# Editing an antibody Fv against a bacterial BolA-like protein

The target was a bacterial BolA-like protein, or possibly one domain of it: MQASDIKQLIEAGLINCTAFVEGEDGVHFTATVITPEFAGKNRIQKQQMVYATLGNLIHDGTIHALSLRTLTPEEWQN

The starting antibody Fv was: VH: QVQLVQSGAEVKKPGASVKVSCKASGYTSTNYLINWMRQAPGQGLEWMGWINLLARVTKYADKFQGRVTFTLDTSISTAYMELSRLRSDDTAVYYCARTLTNSSALGYWGQGTLVTVSS VL: DVVMTQSPLSLPVTLGQPASISCRSSQSLVNLKGETDLHWYLQKPGQSPQLLIYKLSNRASGVPDRFSGSGSGTDFTLKISRVEAEDVGVYYCMQGTQYPFTFGQGTKLEIK

Predicted starting complex, target first:
């Protein structure tokens, strides 16, 4: 599993989304995810929104760990 | 070269279901979305949703939520769209299409499948 | 939903003359990267749609350079510098910024 695959999945699954994904070992990833859809959401809700874009890959363990930083565009500007 | 080949035309009665196939051939390295559109006779294009081939996540347009299901059989490189509880206004040509890499642009289209719903 | 409005809906053109098609969106199509998720398709008679222009101004593979796209965040133009017989068909703009993806009504280009 490549970081670029995860980036594509996250960006396709969220409105107007930009994701920066790293994961050299192919199973442990970090992602910074920016979308206006996060407005008004708490941290758990935002994480669940990102996990929903990854579907079976989370469930079947293909992605072993995913550390998330979840930002609105306004939060990202800083 | 990427090629999408769809199943043949169908005639259905109101209340029935239809399942359209979309088989991919050729090589493409990074575009995972199969999108579904329809076009009623003499009308414009309408997006129905997509399935992600890698994660098997689906997105449905609200208009079709509850009536449409996208599935995938990876063993034969084929995506399916099933539309249930058909009405006469579901008469349309149904298309599958794949996006360009890192884009929402629909770069590769199937030939279309005419579905006619009549009593 | 983002509403896409095309004009004109019917466009008769003399061979060799320029043509221009307008598309307007009900909200900005500029994404966080500064890219504009506005795409143009041509559906020739009896065929599937085919991609012409993606992300405002990029020509798809194999599309002649007489086709160009331009615009702002809500107002977009497709230009054909010299119309050829093979350009006949219905042109659609599409936005890919928000779900559902939406198309304009279509502009039927025909040779007069």
């Amino acid at each position: 599993m490549q970081a670029s695959d995860i980036k594509q999945l996250i960006e396709a699954g969220l409105i107007n989304c930009t994701a920066f994904v790293e994961g050299e070992d192919g199973v442990h990833f970090t992602a910074t995810v920016i979308t206006p859809e996060f407005a008004g959401k708490n941290r758990i809700q935002k994480q669940q929104m990102v996990y929903a874009t990854l579907g079976n890959l989370i469930h079947d363990g293909t992605i072993h760990a995913l550390s998330l930083r979840t930002l609105t565009p306004e939060e990202w500007q800083n | 070269q990427v090629q999408l080949v769809q199943s043949g035309a169908e005639v259905k009665k109101p209340g029935a279901s239809v399942k359209v196939s979309c088989k991919a051939s050729g090589y493409t390295s990074t575009n995972y979305l199969i999108n579904w559109m329809r076009q009623a006779p003499g009308q414009g294009l309408e997006w129905m949703g997509w399935i992600n081939l890698l994660a098997r996540v689906t997105k449905y347009a609200d208009k079709f939520q509850g009536r449409v299901t996208f599935t995938l059989d990876t063993s034969i490189s084929t995506a399916y769209m099933e539309l249930s509880r058909l009405r006469s206004d579901d008469t349309a040509v149904y298309y599958c299409a794949r996006t360009l890499t890192n884009s929402s642009a629909l770069g590769y289209w199937g030939q279309g499948t005419l579905v006619t719903v009549s009593s | 939903d983002v509403v896409m409005t095309q004009s004109p809906l019917s466009l008769p053109v003399t061979l060799g003359q320029p043509a221009s098609i307008s598309c307007r969106s009900s909200q900005s199509l500029v994404n966080l990267k500064g890219e504009t998720d506005l795409h143009w398709y041509l559906q020739k008679p009896g065929q599937s749609p085919q991609l012409l222009i993606y992300k405002l101004s990029n020509r798809a593979s194999g599309v002649p350079d007489r086709f160009s796209g331009s615009g702002s965040g809500t107002d977009f133009t497709l230009k054909i510098s010299r119309v050829e017989a093979e350009d006949v068909g219905v042109y659609y703009c599409m936005q890919g910024t928000q779900y559902p993806f939406t198309f304009g009504q279509g502009t039927k280009l025909e040779i007069k």

The target site combined a largely hydrophobic helical patch (Leu9, Ala12, Ala52, Leu54, Leu57) with a loop carrying Ile15, Asn16 and Cys17, near Thr18, Ile34 and Pro73. Binder residues are marked VH or VL and numbered sequentially along each chain. All structures and outcomes came from computational prediction, not from experiments.

## 1. VH p.Tyr32Leu and p.Ala55Trp

VH Tyr32 hydrogen-bonded to target Asp5, while VH Ala55 lay against target Leu9, Leu54 and Leu57 and made a backbone hydrogen bond with Asn56. The mutant ranked worse than the starting design. It had no reliable pose, perhaps because tryptophan crowded the leucine patch.

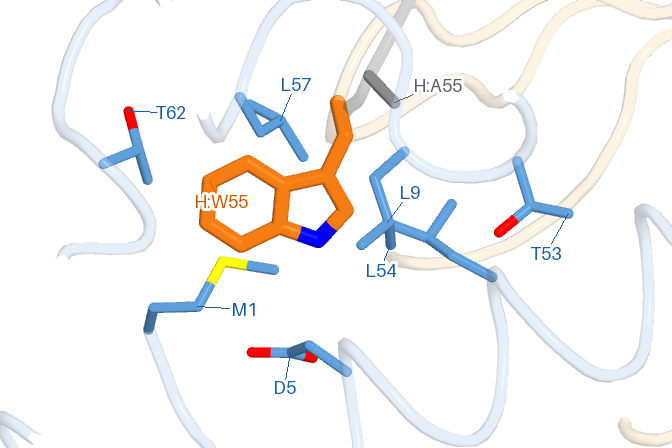
VH p.Ala55Trp near target Leu9, Leu54 and Leu57, with the old side chain gray, the new one orange and target residues blue. The close-ups each come from a single predicted structure, whose polar contacts are dashed; only those that persist from model to model count as bonds in the text.

## 2. VH p.Thr101Ser, VL p.Leu32Ile and p.Thr97Val

VL Leu32 contacted target Asn16, Ile34 and Pro73, VL Thr97 grazed target Ile15 and Asn16, and VH Thr101 had no stable contact. The ranking was essentially unchanged. VL Ile32 additionally reached target Cys17, without net benefit in this combination, and the starting design remained the current lead.

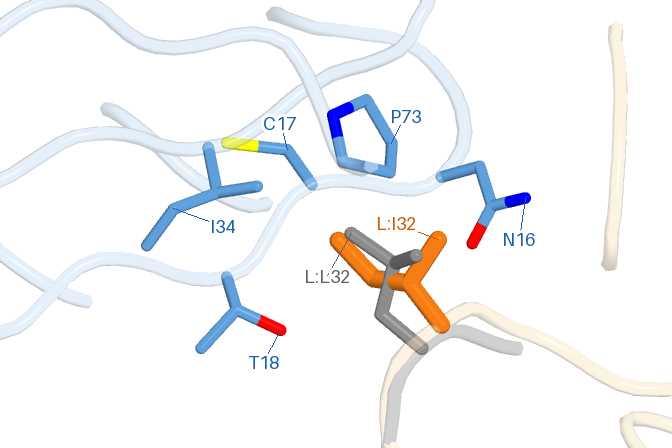
VL p.Leu32Ile beside target Asn16, Cys17, Ile34 and Pro73.

## 3. VH p.Ala55Val, VL p.Leu32Ile and p.Phe101Leu

VH Ala55 sat on the leucine patch, VL Leu32 bonded through its backbone to target Asn16, and VL Phe101 lacked a steady contact. Predicted to bind more tightly, this mutant became the current lead, carrying all three edits forward.

VH Val55 kept the leucine contacts, VL Ile32 added target Cys17 and Thr18, and VL Leu101 brushed target Ile15. VH Leu54 shifted from target Met1 and Leu57 to Leu9, which VH Asn52 released. The β-branched side chains may have fitted these surfaces more closely, though no edit was isolated here.

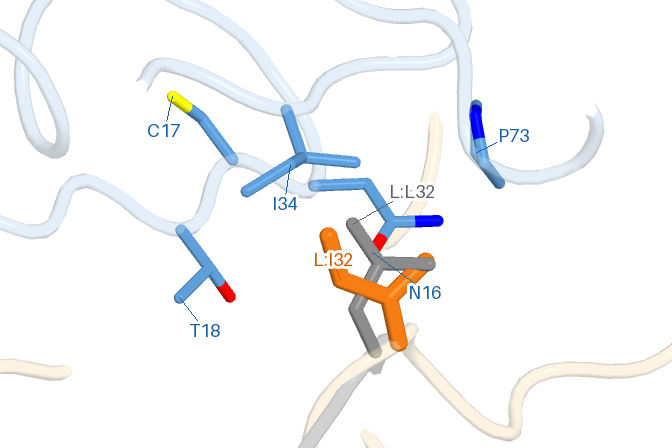
VL p.Leu32Ile among target Asn16, Cys17, Thr18, Ile34 and Pro73.

## 4. VH p.Val55Tyr, VL p.Ile32Glu and p.Leu101Thr

VH Val55 covered the leucine patch, VL Ile32 met target Ile34 and Pro73, and VL Leu101 skimmed target Ile15. The mutant ranked far worse and could not be placed confidently. Bulk at the patch and charge against nonpolar side chains were both plausible causes.

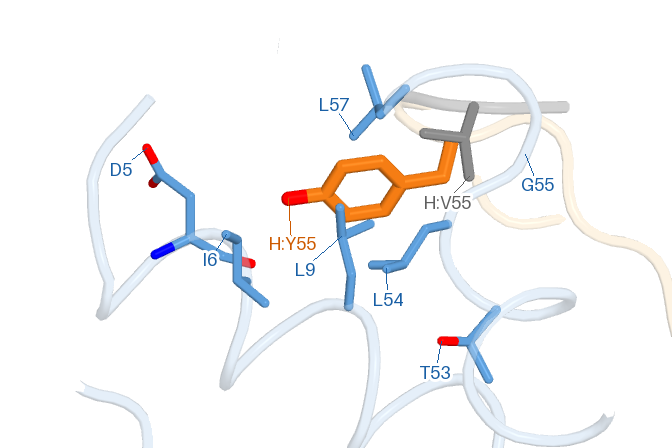
VH p.Val55Tyr laid onto the earlier design's pose, near target Leu9, Leu54 and Leu57.

## 5. VH p.Leu33Ala

VH Leu33 rested against target Ala12. With alanine there, the Fv was predicted to bind more weakly. That contact vanished, as did the one between VL Ile32 and target Cys17. A methyl group was probably too short to reach the helix.

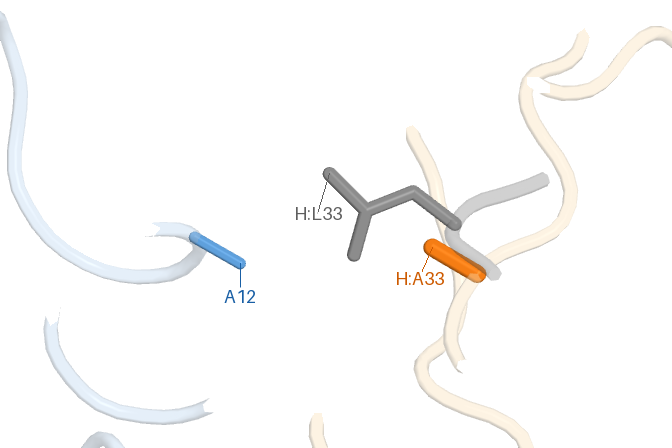
VH p.Leu33Ala opposite target Ala12.

## 6. VH p.Val57Thr, VL p.Thr97Leu

VH Val57 lightly touched target Ala52, Thr53 and Gly55, as VL Thr97 did target Ile15 and Asn16. The pair ranked far worse. No dependable pose emerged, and such faint contacts did not explain so large a loss.

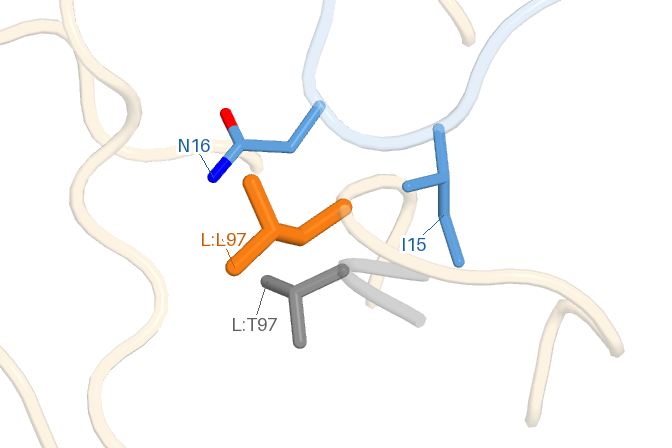
VL p.Thr97Leu beside target Ile15 and Asn16.

## 7. VL p.Asn31His, p.Gln98Ile and p.Tyr99Ile

VL Tyr99 lay against target Ile15, which VL Gln98 only grazed, and VL Asn31 brushed target Asn16. Predicted binding was far weaker. VL His31 contacted target Asn16 and hydrogen-bonded to the Cys17 backbone, but VL Ile99 held no steady contact. Losing the aromatic ring's packing may have outweighed the gains.

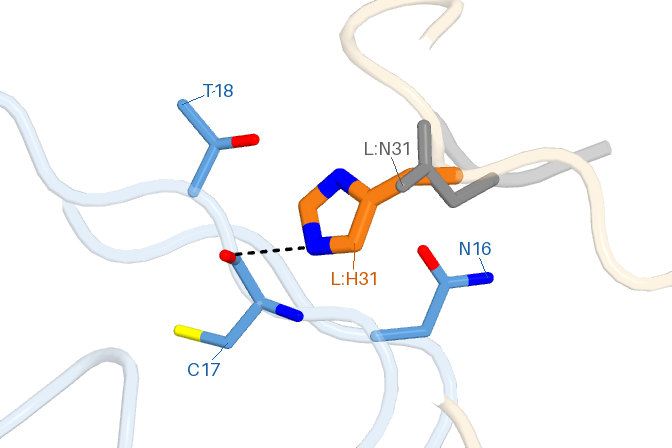
VL p.Asn31His near target Asn16, Cys17 and Thr18.

## 8. VL p.Tyr99Thr

VL Tyr99, the partner of target Ile15, was replaced alone. The mutant ranked far worse, with no trustworthy pose. Threonine kept a hydroxyl but probably lacked the reach and broad ring face needed to cover the isoleucine.

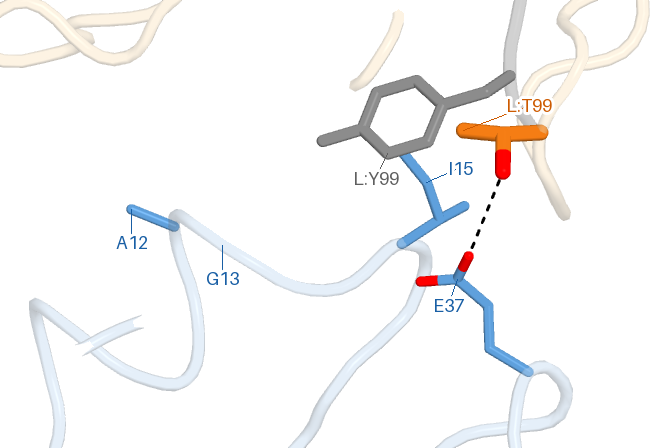
VL p.Tyr99Thr near target Ala12, Gly13, Ile15 and Glu37.

## 9. VH p.Val55Gln, VL p.Asn31Tyr

VH Val55 occupied the leucine patch, and VL Asn31 just reached target Asn16. This mutant was predicted to bind far more weakly, and its placement was uncertain. Glutamine's amide may have lacked hydrogen-bond partners among the leucines, although the added tyrosine could also have interfered.

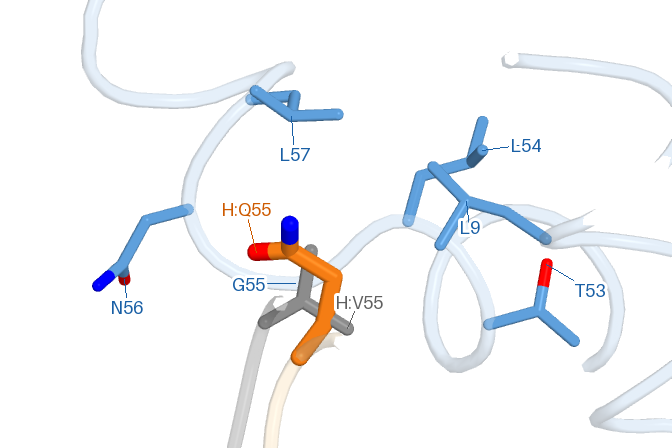
VH p.Val55Gln facing target Leu9, Leu54 and Leu57.

## 10. VH p.Leu33Tyr, VL p.Gly96Arg

VH Leu33 contacted target Ala12, while VL Gly96 skimmed target Ile15. Together the edits ranked far worse and gave no convincing complex. Both enlarged a side chain close to the target, so crowding was a likely cause.

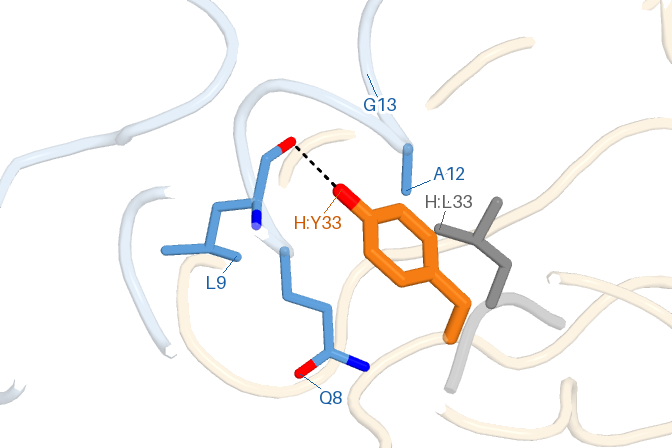
VH p.Leu33Tyr near target Gln8, Leu9, Ala12 and Gly13.

## 11. VH p.Val55Tyr, VL p.Ile32Ser and p.Tyr99Asp

VH Val55 met the leucine patch, VL Ile32 the surface around target Ile34, and VL Tyr99 target Ile15. Modelled binding weakened greatly, with no reliable pose. The edits probably disrupted several nonpolar contacts at once.

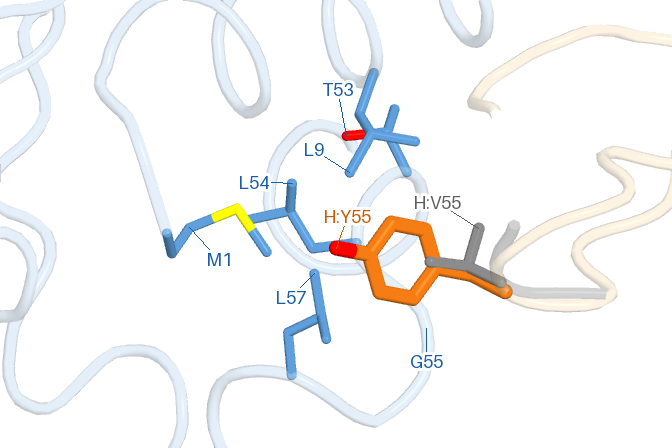
VH p.Val55Tyr overlaid on the earlier design's pose, beside target Leu9, Leu54 and Leu57.

## 12. VL p.Gly96Asp, p.Thr97Tyr and p.Tyr99Ala

VL Tyr99 packed against target Ile15, which VL Gly96 and Thr97 only brushed. The mutant ranked worse. VL Tyr97 engaged target Asn16 and Pro36, and VH Lys59 formed a salt bridge with target Glu37. However, VL Ala99 made only faint contacts, VL Ile32 lost target Asn16, and VH Val55 lost target Leu57. The new interactions apparently compensated only in part.

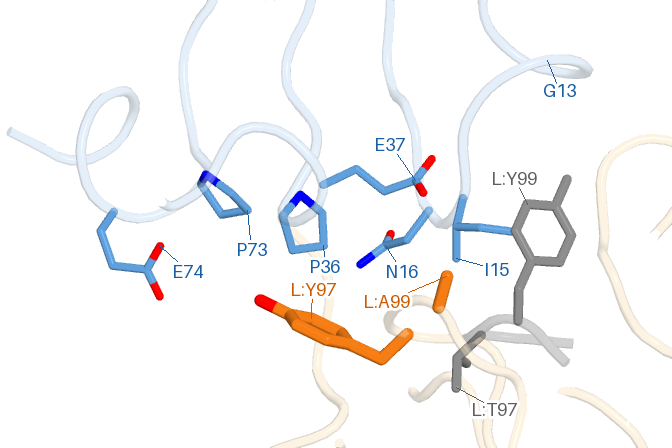
VL p.Thr97Tyr and p.Tyr99Ala near target Ile15, Asn16, Pro36 and Glu37.

## 13. VL p.Ile32Leu

VL Ile32 touched target Asn16, Cys17, Thr18, Ile34 and Pro73. Restoring leucine weakened predicted binding. The backbone bond to target Asn16 survived, but the Cys17 contact did not, and VH Leu54 left target Leu9. Isoleucine's branching seemed the better fit here, even though the mutant gained VH hydrogen bonds to target Asp5 and Gln8.

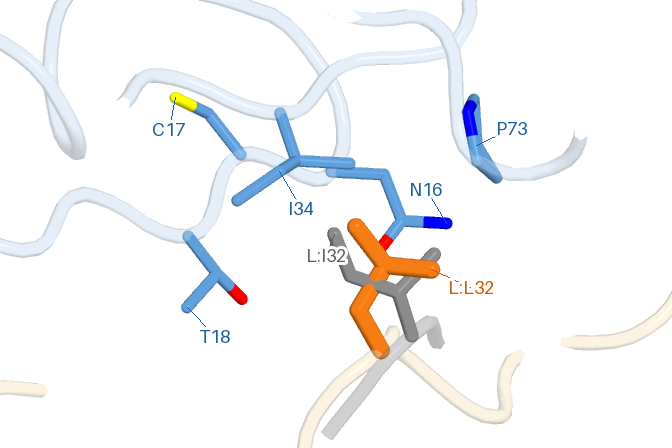
VL p.Ile32Leu among target Asn16, Cys17, Thr18, Ile34 and Pro73.

## 14. VH p.Val55Lys, VL p.Tyr99Ile

VH Val55 sat against the leucine patch and VL Tyr99 against target Ile15. The mutant ranked far worse, its pose unresolved. Placing a charge among leucines probably compounded the loss of the aromatic ring.

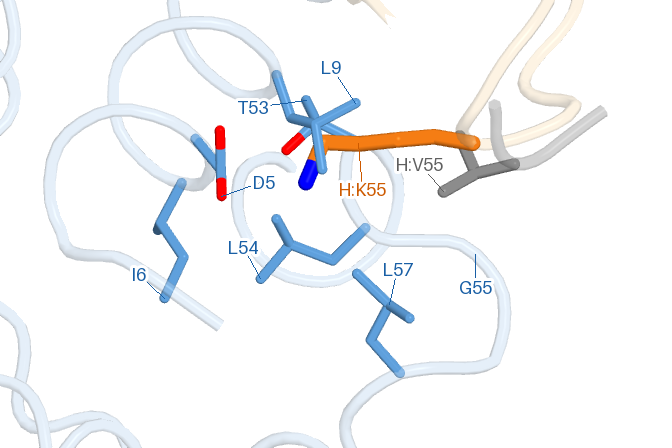
VH p.Val55Lys laid onto the earlier design's pose, near target Leu9, Leu54 and Leu57.

## 15. VH p.Val57Phe, VL p.Lys33Thr

VH Val57 grazed target Ala52, Thr53 and Gly55, while VL Lys33 formed a salt bridge with target Glu11 and touched Thr18. Binding was predicted to be far weaker, and no pose was convincing. Either phenylalanine's bulk or the missing lysine could have been responsible.

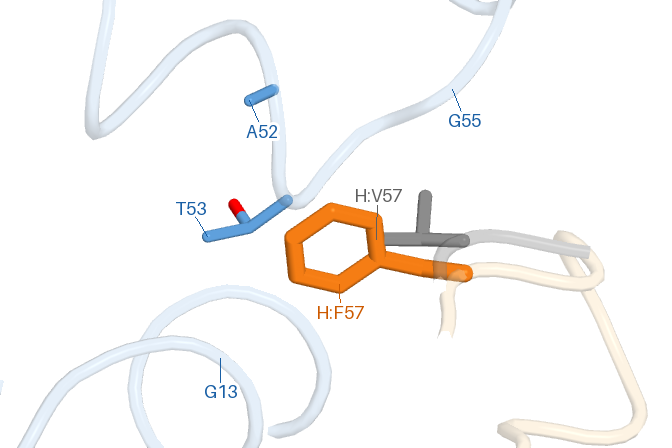
VH p.Val57Phe near target Gly13, Ala52, Thr53 and Gly55.

## 16. VH p.Gly107Ala, VL p.Thr97Val

VH Gly107 made no lasting target contact, and VL Thr97 brushed target Ile15 and Asn16. The mutant ranked better, and both edits entered the current lead. Neither position gained contacts, and VL Lys33 lost target Glu11 and Thr18, so the contacts did not explain the improvement. Alanine may have stiffened CDR-H3, but it was not tested alone.

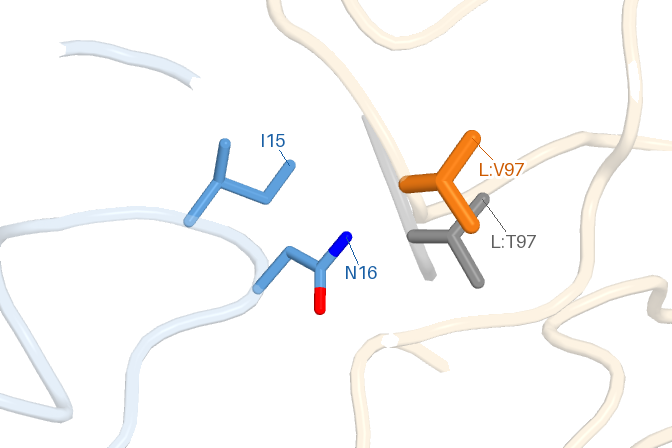
VL p.Thr97Val beside target Ile15 and Asn16.

## 17. VH p.Leu106Phe

VH Leu106, in CDR-H3, had no stable target contact. The phenylalanine mutant was predicted to bind more tightly and became the current lead. The ring made no steady contact either, suggesting an indirect effect such as firmer packing within the Fv.

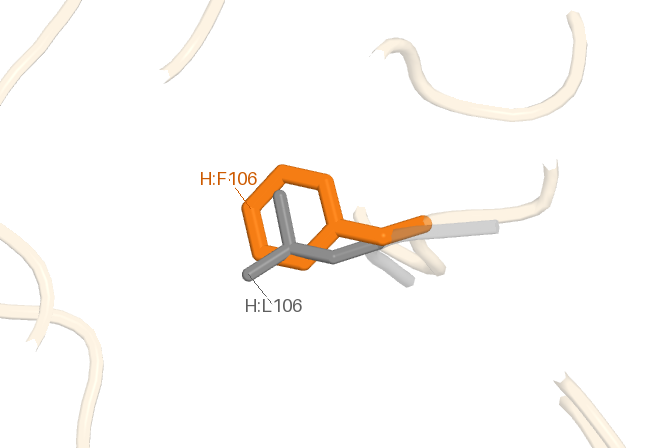
VH p.Leu106Phe, with no target residue close enough to be drawn.

## 18. VH p.Val57Thr

In the current lead, VH Val57 packed against target Ala52. The mutant ranked worse and was not kept. VH Thr57 only skimmed target Ala52, Thr53 and Gly55. Because valine and threonine are similar in shape, trading a methyl for a hydroxyl probably weakened a small hydrophobic contact.

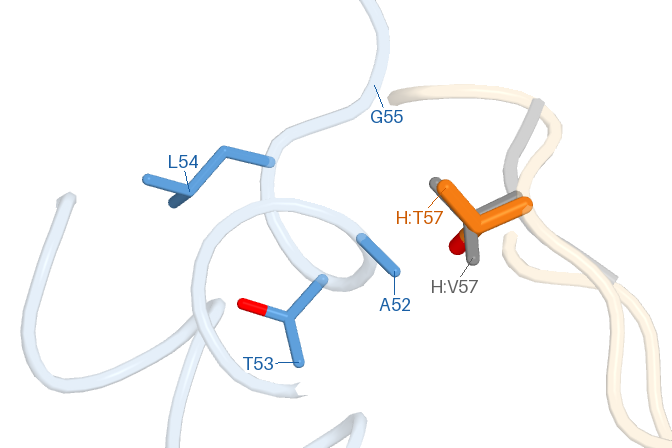
VH p.Val57Thr near target Ala52, Thr53, Leu54 and Gly55.

## The final design and what the predictions favored

Mutant 17 was the best overall, ranking far better than the start, with a confidently predicted interface. It carried VH p.Ala55Val, p.Leu106Phe and p.Gly107Ala, plus VL p.Leu32Ile, p.Thr97Val and p.Phe101Leu.

Its sequence was: VH: QVQLVQSGAEVKKPGASVKVSCKASGYTSTNYLINWMRQAPGQGLEWMGWINLLVRVTKYADKFQGRVTFTLDTSISTAYMELSRLRSDDTAVYYCARTLTNSSAFAYWGQGTLVTVSS VL: DVVMTQSPLSLPVTLGQPASISCRSSQSLVNIKGETDLHWYLQKPGQSPQLLIYKLSNRASGVPDRFSGSGSGTDFTLKISRVEAEDVGVYYCMQGVQYPLTFGQGTKLEIK

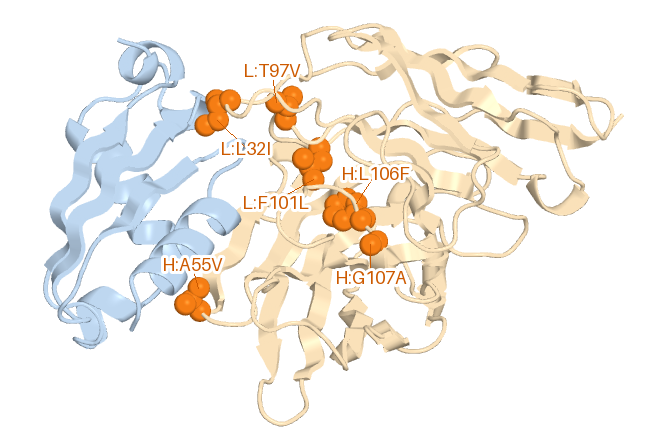
The final complex, with the target pale blue, the binder pale orange and side chains that differ from the start as orange spheres.

The predictions favored closely fitted, mostly nonpolar contacts. Single edits supported aromatic VL Tyr99 on target Ile15, β-branched VL Ile32 by target Asn16 and Cys17, VH Leu33 long enough to reach target Ala12, and nonpolar VH Val57 on target Ala52. VH Phe106 helped without steady target contact. Compact VH Val55 appeared to suit target Leu9, Leu54 and Leu57, although that evidence came only from combined edits.

The predictions disfavored removing VL Tyr99, shortening VH Leu33 or making VH position 57 polar. Mutants with aromatic, polar or charged residues at VH 55, or polar or charged ones at VL 32, also ranked worse. Extra hydrogen bonds did not rescue mutants that had lost this packing.